Design review of a minibinder against a Tsi6 domain-containing protein

A helical tyrosine stood out in the binding site of this Tsi6 domain-containing protein from Bacteroidota, because both contacting helices of the 80-residue starting minibinder leaned against it.

Target sequence: MNYKEVNTKKEYNNLLNELSIESKILAVKYPEISIYKSIYNQIGDIQSMIHNNIKLSENDIYKKYSIGAIAVKNFDCEKDIFGRKLQDLFGALFEYWNMPES

Starting binder: MRSRIRNLLLGAWYYIYESDESPGSSPEYRREMLEKALSLLEEAAREARREGPSARRYRRRIRTLYRIAVQKLDELERES

Predicted structure:
Amino acid sequence: MNYKEVNTKKEYNNLLNELSIESKILAVKYPEISIYKSIYNQIGDIQSMIHNNIKLSENDIYKKYSIGAIAVKNFDCEKDIFGRKLQDLFGALFEYWNMPES
Amino acid sequence: MRSRIRNLLLGAWYYIYESDESPGSSPEYRREMLEKALSLLEEAAREARREGPSARRYRRRIRTLYRIAVQKLDELERES
């Protein structure tokens, strides 16, 4: 798999936009699979949190966002780039505020 | 790019999450999940010590997850 992890705030926000579109498409196509809507809503929440300059503690990130666990449980990250992107989105959130802009 | 510690923390968090979010799971299954999480966190701690100061940010995350897992184990023991 040729996935490059995000290392800047610009790259992180690009990943957010990308996954927002992808998860919305999946939620519409498979409405019976609740995790897609959950992912979509959580991405929107992360976008709002960043926009409003809200800096959560690590404990609060774990309490508020299940994207990392959803990714591990439901996707083979070695074969599924969507799952790999979700893992990166969650893991990099802990570092977002310390990342360079670009 | 991605350190092994980050992957261990993802796995540990998954097991902690699974221990809470598995409706109908037995206390034994939930305990097993929490013990798996602690095992991964102990490995992450060993890795963080080997890496030294460059892994400092991960040490706090490891401690946070360790505390959460131990708290959930203690609750489980009191309920069973």

That tyrosine was the target's Y62. Binder helix 1 also covered target A69, V72 and F90 and formed salt bridges with E5, K73 and D88, while helix 3 met target E58, N59, F94 and E95. Every structure and binding outcome here was predicted from a modelled interface, and none was measured. All substitutions were in the binder, and each mutant was compared with the baseline, meaning the best design up to that point.

1. M1H changed the first residue, a loop methionine that only grazed target E5. Binding dropped, per the model, and the baseline was kept. The mutant could not be placed reliably on the target, and so faint an original contact did not explain the loss.

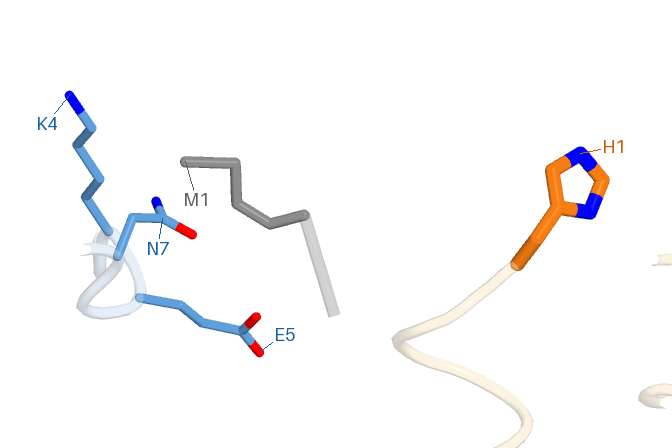
M1H, with the old side chain in gray, the new one in orange and target K4, E5 and N7 in blue. Throughout, dashed lines are the polar contacts of just the one model drawn; the description keeps to bonds found in a majority of the models.

2. E18R and L65W replaced a helix 1 glutamate that formed a salt bridge with target K73 and a helix 3 leucine that rested on target Y62. Predicted binding was far weaker than in the baseline. No dependable complex emerged. Charge repulsion at K73 or crowding at Y62 could each have contributed.

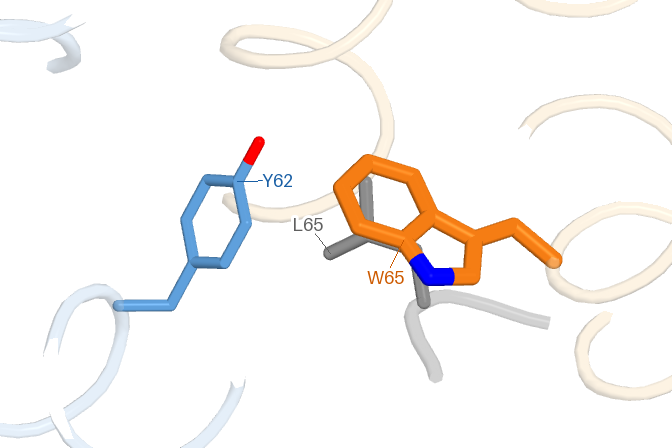
L65W beside target Y62.

3. W13R removed a helix 1 ring that lay against target Y62 and F90. R61Q, in helix 3, removed an arginine that contacted target E58 and F94 and paired with E95. Together they produced a large loss in computed binding. The binder's position became uncertain, plausibly because a charge had entered an aromatic patch while a salt bridge was lost.

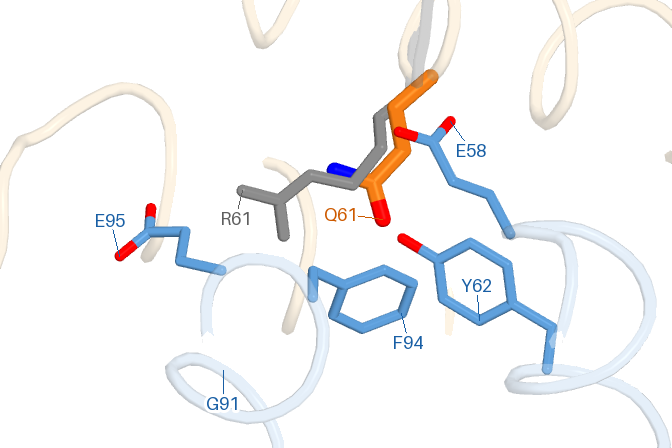
R61Q among target E58, Y62, F94 and E95.

4. E18R alone reversed the charge of the helix 1 partner of target K73. The modelled interface was far less stable, with no well-defined binding mode. This substitution was therefore damaging without L65W, most likely because it traded an attractive ion pair for two neighbouring positive charges.

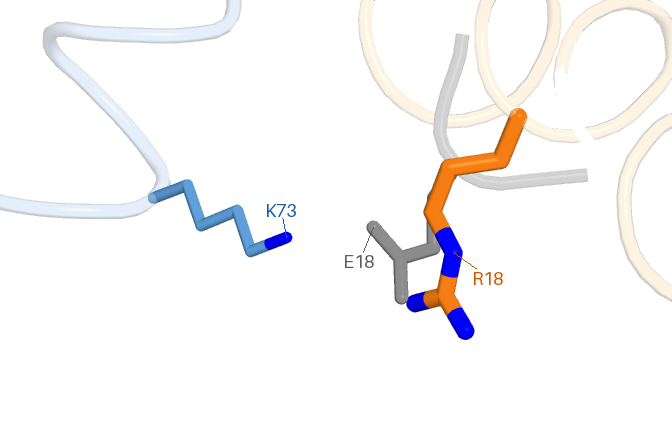
E18R beside target K73.

5. L65N put a small amide in place of the helix 3 leucine touching target Y62. Predicted binding fell sharply. No reliable contacts could be read, but asparagine probably made a poor cover for an aromatic ring, and it also favors helices less than leucine does.

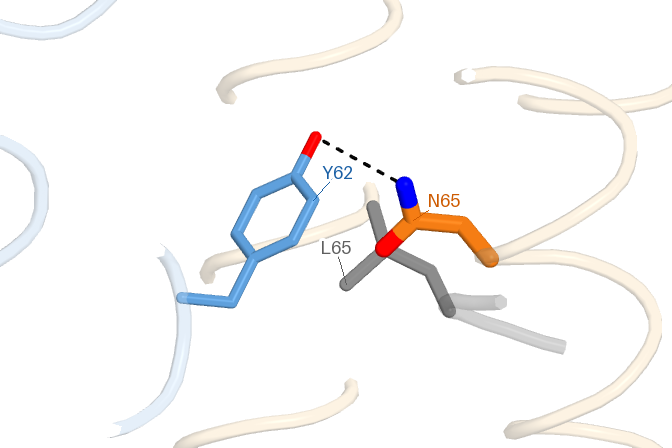
L65N beside target Y62.

6. M1L, L9P and R57N altered three peripheral residues. Loop residue M1 brushed target E5, L9 in helix 1 had no lasting contact, and R57 in helix 3 just reached target E95. Computed binding was weaker than in the baseline, and the fit was unresolved. Proline may have disturbed helix 1, although its effect was not isolated.

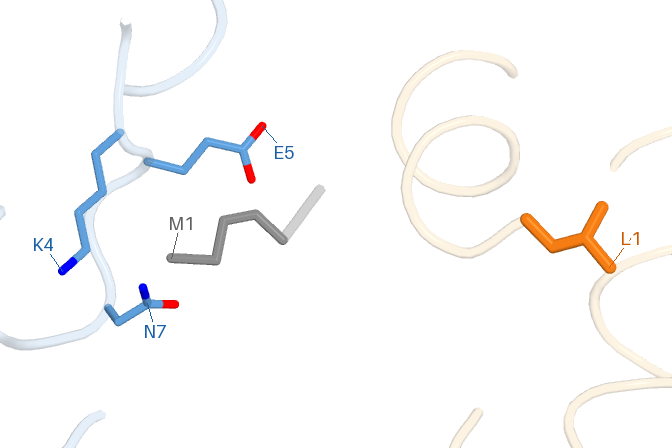
M1L near target K4, E5 and N7.

7. R6W and Y17H both fell in helix 1, where R6 bridged target E5 and D88 and lay over G91, and Y17 covered target S66 and A69. The pair produced a large predicted loss in binding and left no trustworthy pose. Tryptophan could not replace the ion pairs, and histidine may have covered the small target residues less well.

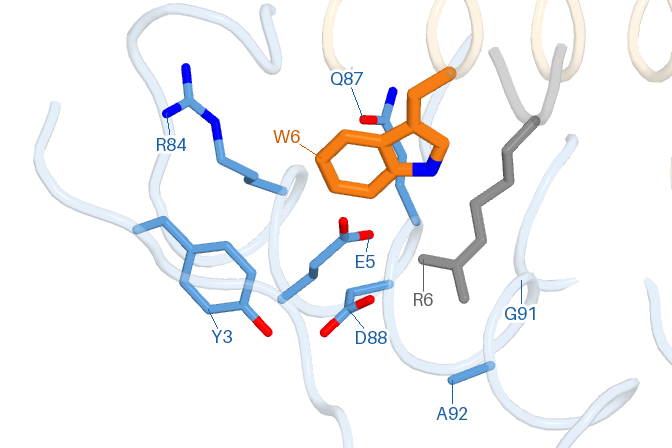
R6W among target E5, R84, Q87, D88 and G91.

8. L10E placed an acid where a helix 1 leucine had nestled against target Q87 and F90. The interface was predicted to be less stable. The model settled on no clear arrangement, and the cost of burying a carboxylate beside a phenyl ring was a likely cause.

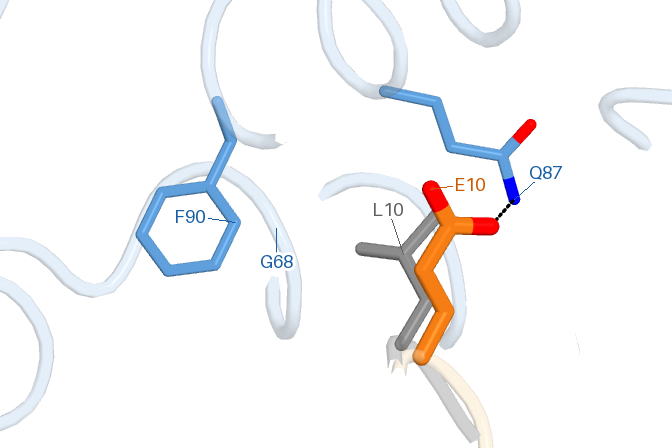
L10E near target G68, Q87 and F90.

9. L10F, E18Q and L65K changed the helix 1 contact with target Q87 and F90, the salt bridge to target K73, and the helix 3 contact with target Y62. Binding dropped steeply, per the model, and no convincing complex formed. Lost charge at position 18 and added polarity at 65 fitted the earlier single mutants, but the blame could not be divided.

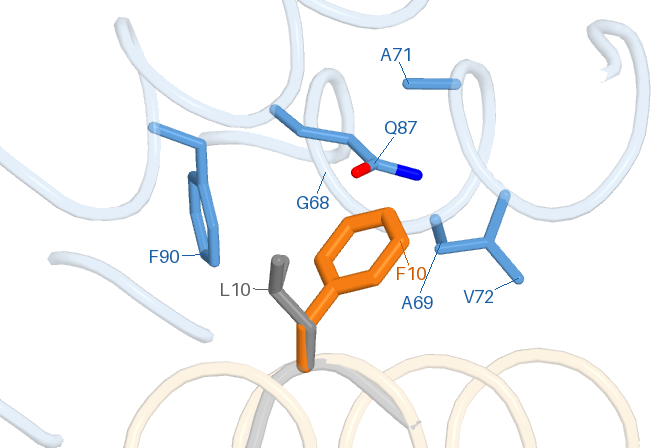
L10F among target G68, V72, Q87 and F90.

10. R2H replaced a loop arginine that touched target E5 but also sat near the like charge of target R84. Modelled binding was weaker than in the baseline. The histidine made no persistent contact, and binder R6 lost its packing against target G91. These losses apparently outweighed any relief from repulsion.

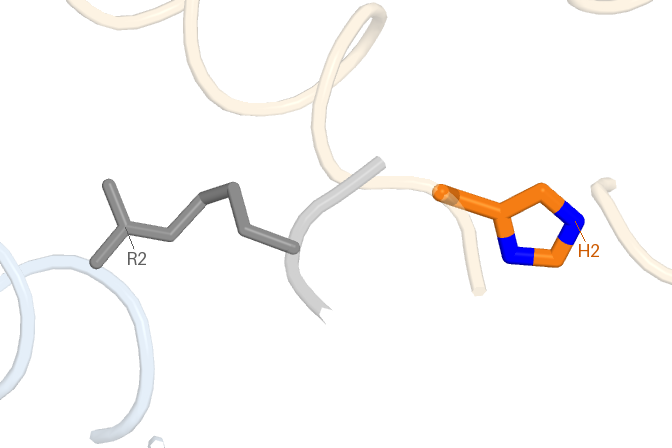
R2H, with no target residue close enough to be drawn.

11. R60S and T64I lay a turn apart in helix 3, where R60 formed a salt bridge with target E58 and T64 touched target N59. They produced a large gain in predicted binding, and this mutant became the baseline. S60 hydrogen-bonded to target E58, and I64 packed against both E58 and N59. Binder R61 exchanged its backbone hydrogen bond with E58 for a salt bridge, and binder L10 gained contacts with target G68 and V72. The smaller serine may have made room for R61 while isoleucine added nonpolar surface, but neither substitution was tested alone.

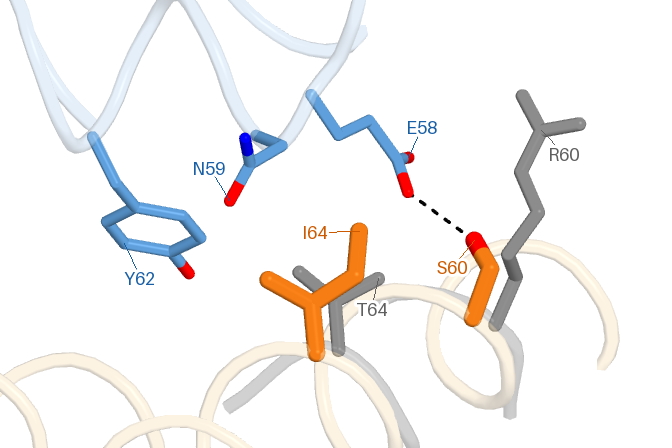
R60S and T64I with target E58, N59 and Y62.

12. L10F, E18Y and E21Q were all in helix 1. L10 now sat among target G68, V72, Q87 and F90, E18 still paired with target K73, and E21 had no regular partner. The computed interface was far less stable, and its geometry was uncertain. Losing the salt bridge probably mattered, and phenylalanine may have been too bulky.

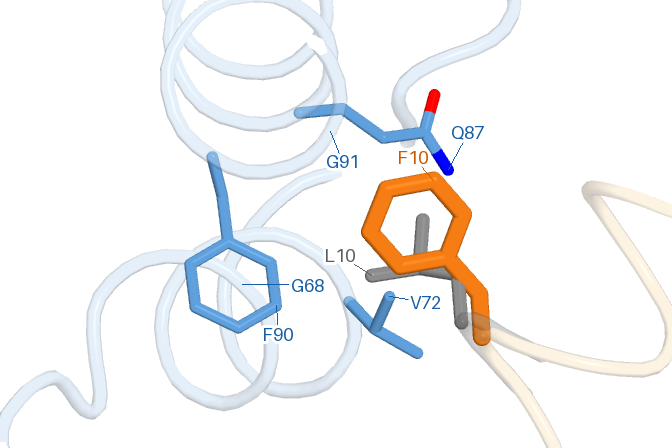
L10F among target G68, V72, Q87, F90 and G91.

13. Y17N and R61N shortened the helix 1 tyrosine over target S66 and A69 and the helix 3 arginine that bridged target E58 and E95 and lay against F94. Predicted binding fell heavily, with no credible placement. Asparagine presumably offered neither the ring's area nor the arginine's reach and charge.

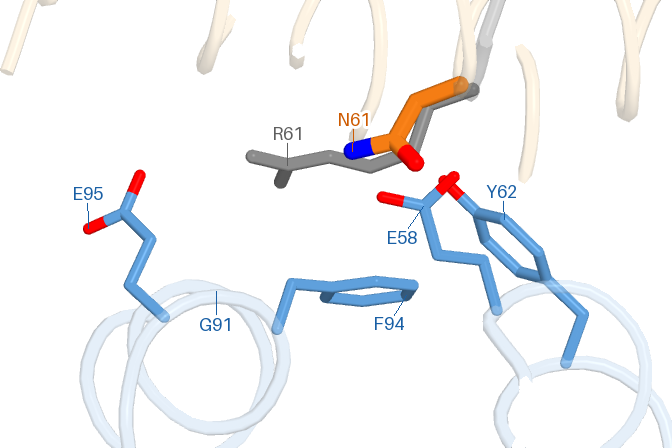
R61N among target E58, Y62, F94 and E95.

14. E21D in helix 1 came with Y58I and I68L in helix 3. Binder E21 and Y58 made no consistent target contact, and I68 skimmed target N59. Modelled binding was far weaker than in the baseline, and no firm pose resulted. The contacts did not explain this, though a change in the binder's own packing was possible.

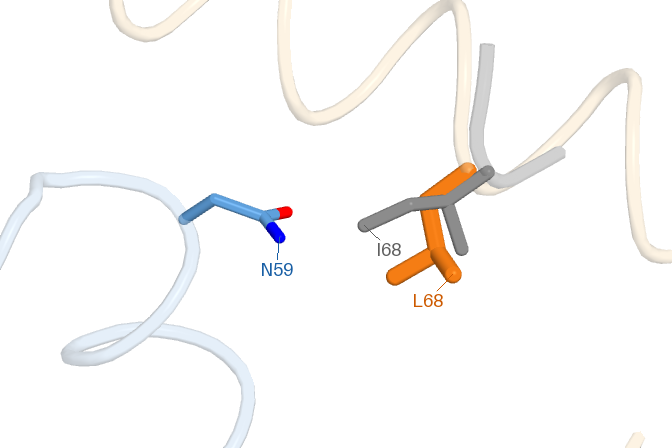
I68L beside target N59.

15. N7Q and G11D in helix 1, with G24E in a loop, changed three binder residues that had no stable contact with the target. They produced a gain in predicted binding and were carried forward. Q7 only brushed target Q87, D11 only brushed target V72, and E24 remained without a partner. Such light contacts explained little, but replacing asparagine and glycine may have steadied helix 1.

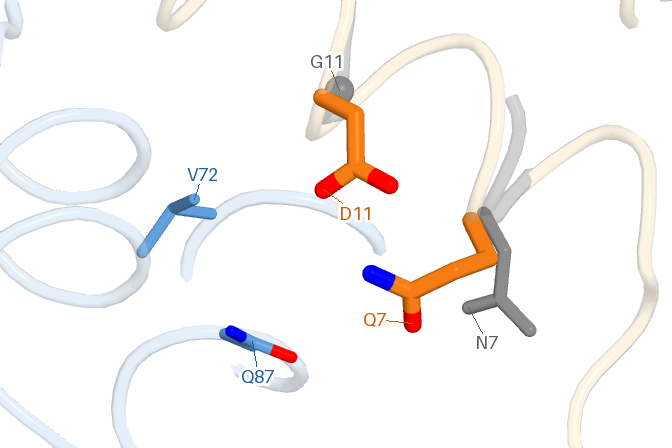
N7Q and G11D near target V72 and Q87.

16. W13M and Y14I removed two helix 1 rings, the first against target Y62 and F90 and the second against target A69, V72 and K73. R61W also removed the helix 3 bridges to target E58 and E95. The predicted interface was far less stable and could not be defined with confidence. Lost aromatic packing and lost charge pairing were both plausible causes.

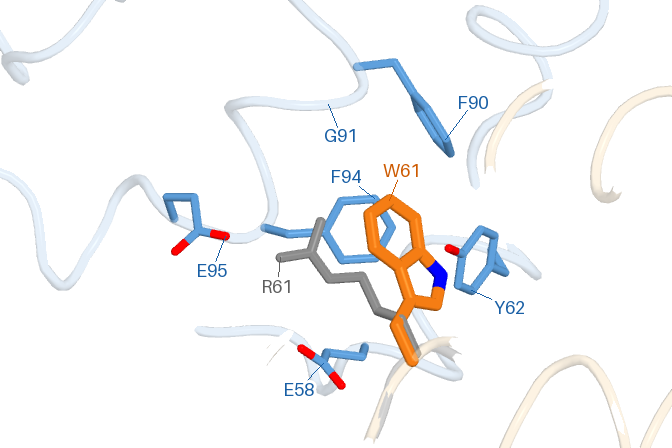
R61W among target E58, Y62, F90, F94 and E95.

17. W13F put a smaller ring at the helix 1 position touching target Y62 and F90. Binding rose, per the model, and the substitution joined the baseline. F13 kept both contacts and added target S66 and A69, suggesting that a compact phenyl ring settled into this patch better than the wider indole.

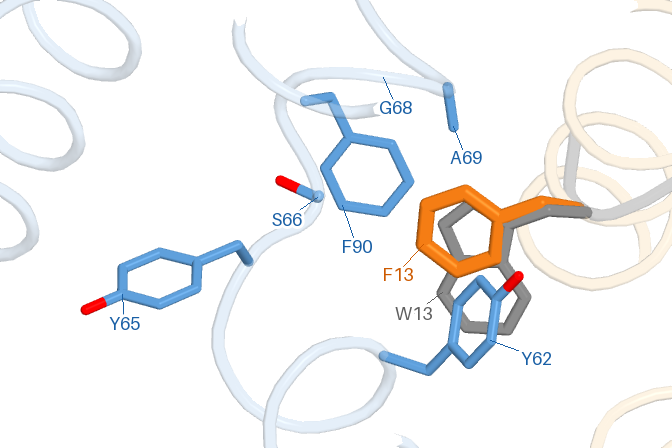
W13F among target Y62, S66, A69 and F90.

18. M1H was tried again, now in a design whose loop methionine had no sustained target contact. Predicted binding was about as strong as in the baseline, which was retained. H1 likewise found no partner, and binder R2 lost a salt bridge to target E5 at no evident cost. Set beside mutant 1, this suggested that the effect depended on the rest of the sequence.

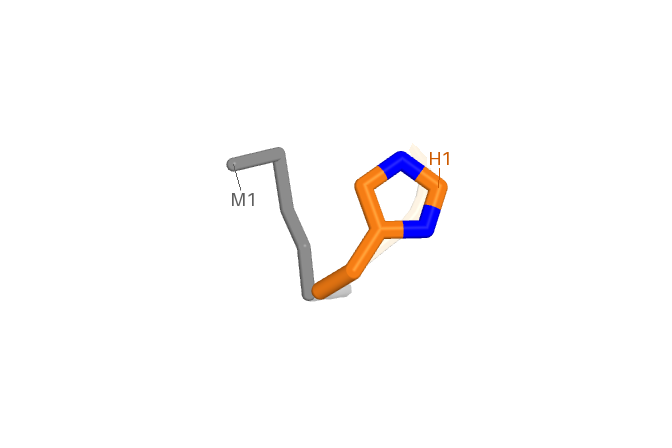
M1H, with no target residue near enough to appear.

19. F13R replaced the helix 1 ring lying among target Y62, S66, A69 and F90. R61K replaced the helix 3 arginine that touched target Y62 and F94 and bridged E58 and E95. The pair produced a large loss in computed binding and was not kept. No reliable complex remained. Arginine probably suited the aromatic patch poorly, and lysine, though still positive, may have failed to span both acids.

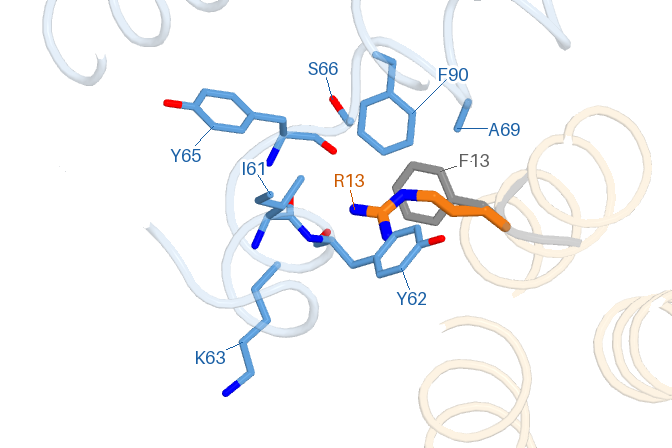
F13R among target Y62, Y65, S66, A69 and F90.

The best design overall was mutant 17, which carried N7Q, G11D, W13F, G24E, R60S and T64I. It was predicted to bind far better than the starting binder, through a confidently modelled interface.

Final binder: MRSRIRQLLLDAFYYIYESDESPESSPEYRREMLEKALSLLEEAAREARREGPSARRYRSRIRILYRIAVQKLDELERES

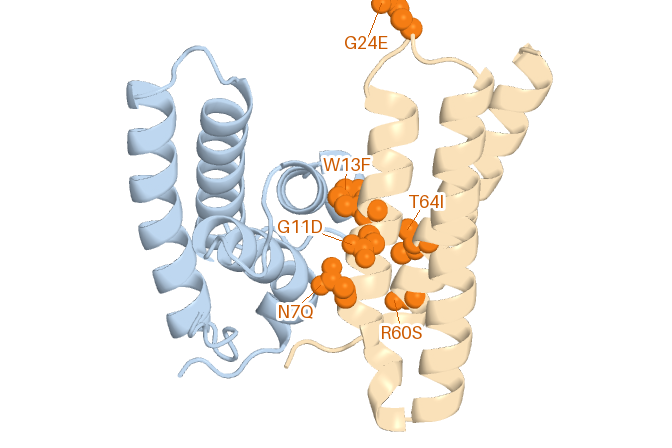
The whole final complex, with the target in pale blue, the binder in pale orange and the side chains that differ from the start as orange spheres.

The predictions favored a nonpolar centre flanked by matched charges. In the centre, binder position 13 did best as phenylalanine against target Y62 and F90. Leucines suited position 10, by target G68, V72 and Q87, and position 65, on Y62. Binder Y14 and Y17 covered target S66, A69, V72 and K73 between them, although neither was changed alone.

Around that centre, the models favored an acid at binder position 18 facing target K73, and arginine over histidine at position 2. Arginines also stayed at position 6, facing target E5 and D88, and at 61, between target E58 and E95, with binder R57 adding a bridge to E95. Every mutant that replaced R6 or R61 had far weaker predicted binding, though each carried other substitutions. The largest predicted gain came from a small hydrogen-bonding residue at 60 together with a branched hydrophobic one at 64, beside target E58 and N59.

The clearest things to avoid, by the predictions, were a positive charge at binder position 18, an acid at 10 and a small polar side chain at 65. Arginine at 13, phenylalanine at 10 and proline in helix 1 were disfavored on the evidence of combinations only. Positions with little or no target contact moved predicted binding in both directions, so they could not be assumed free to vary.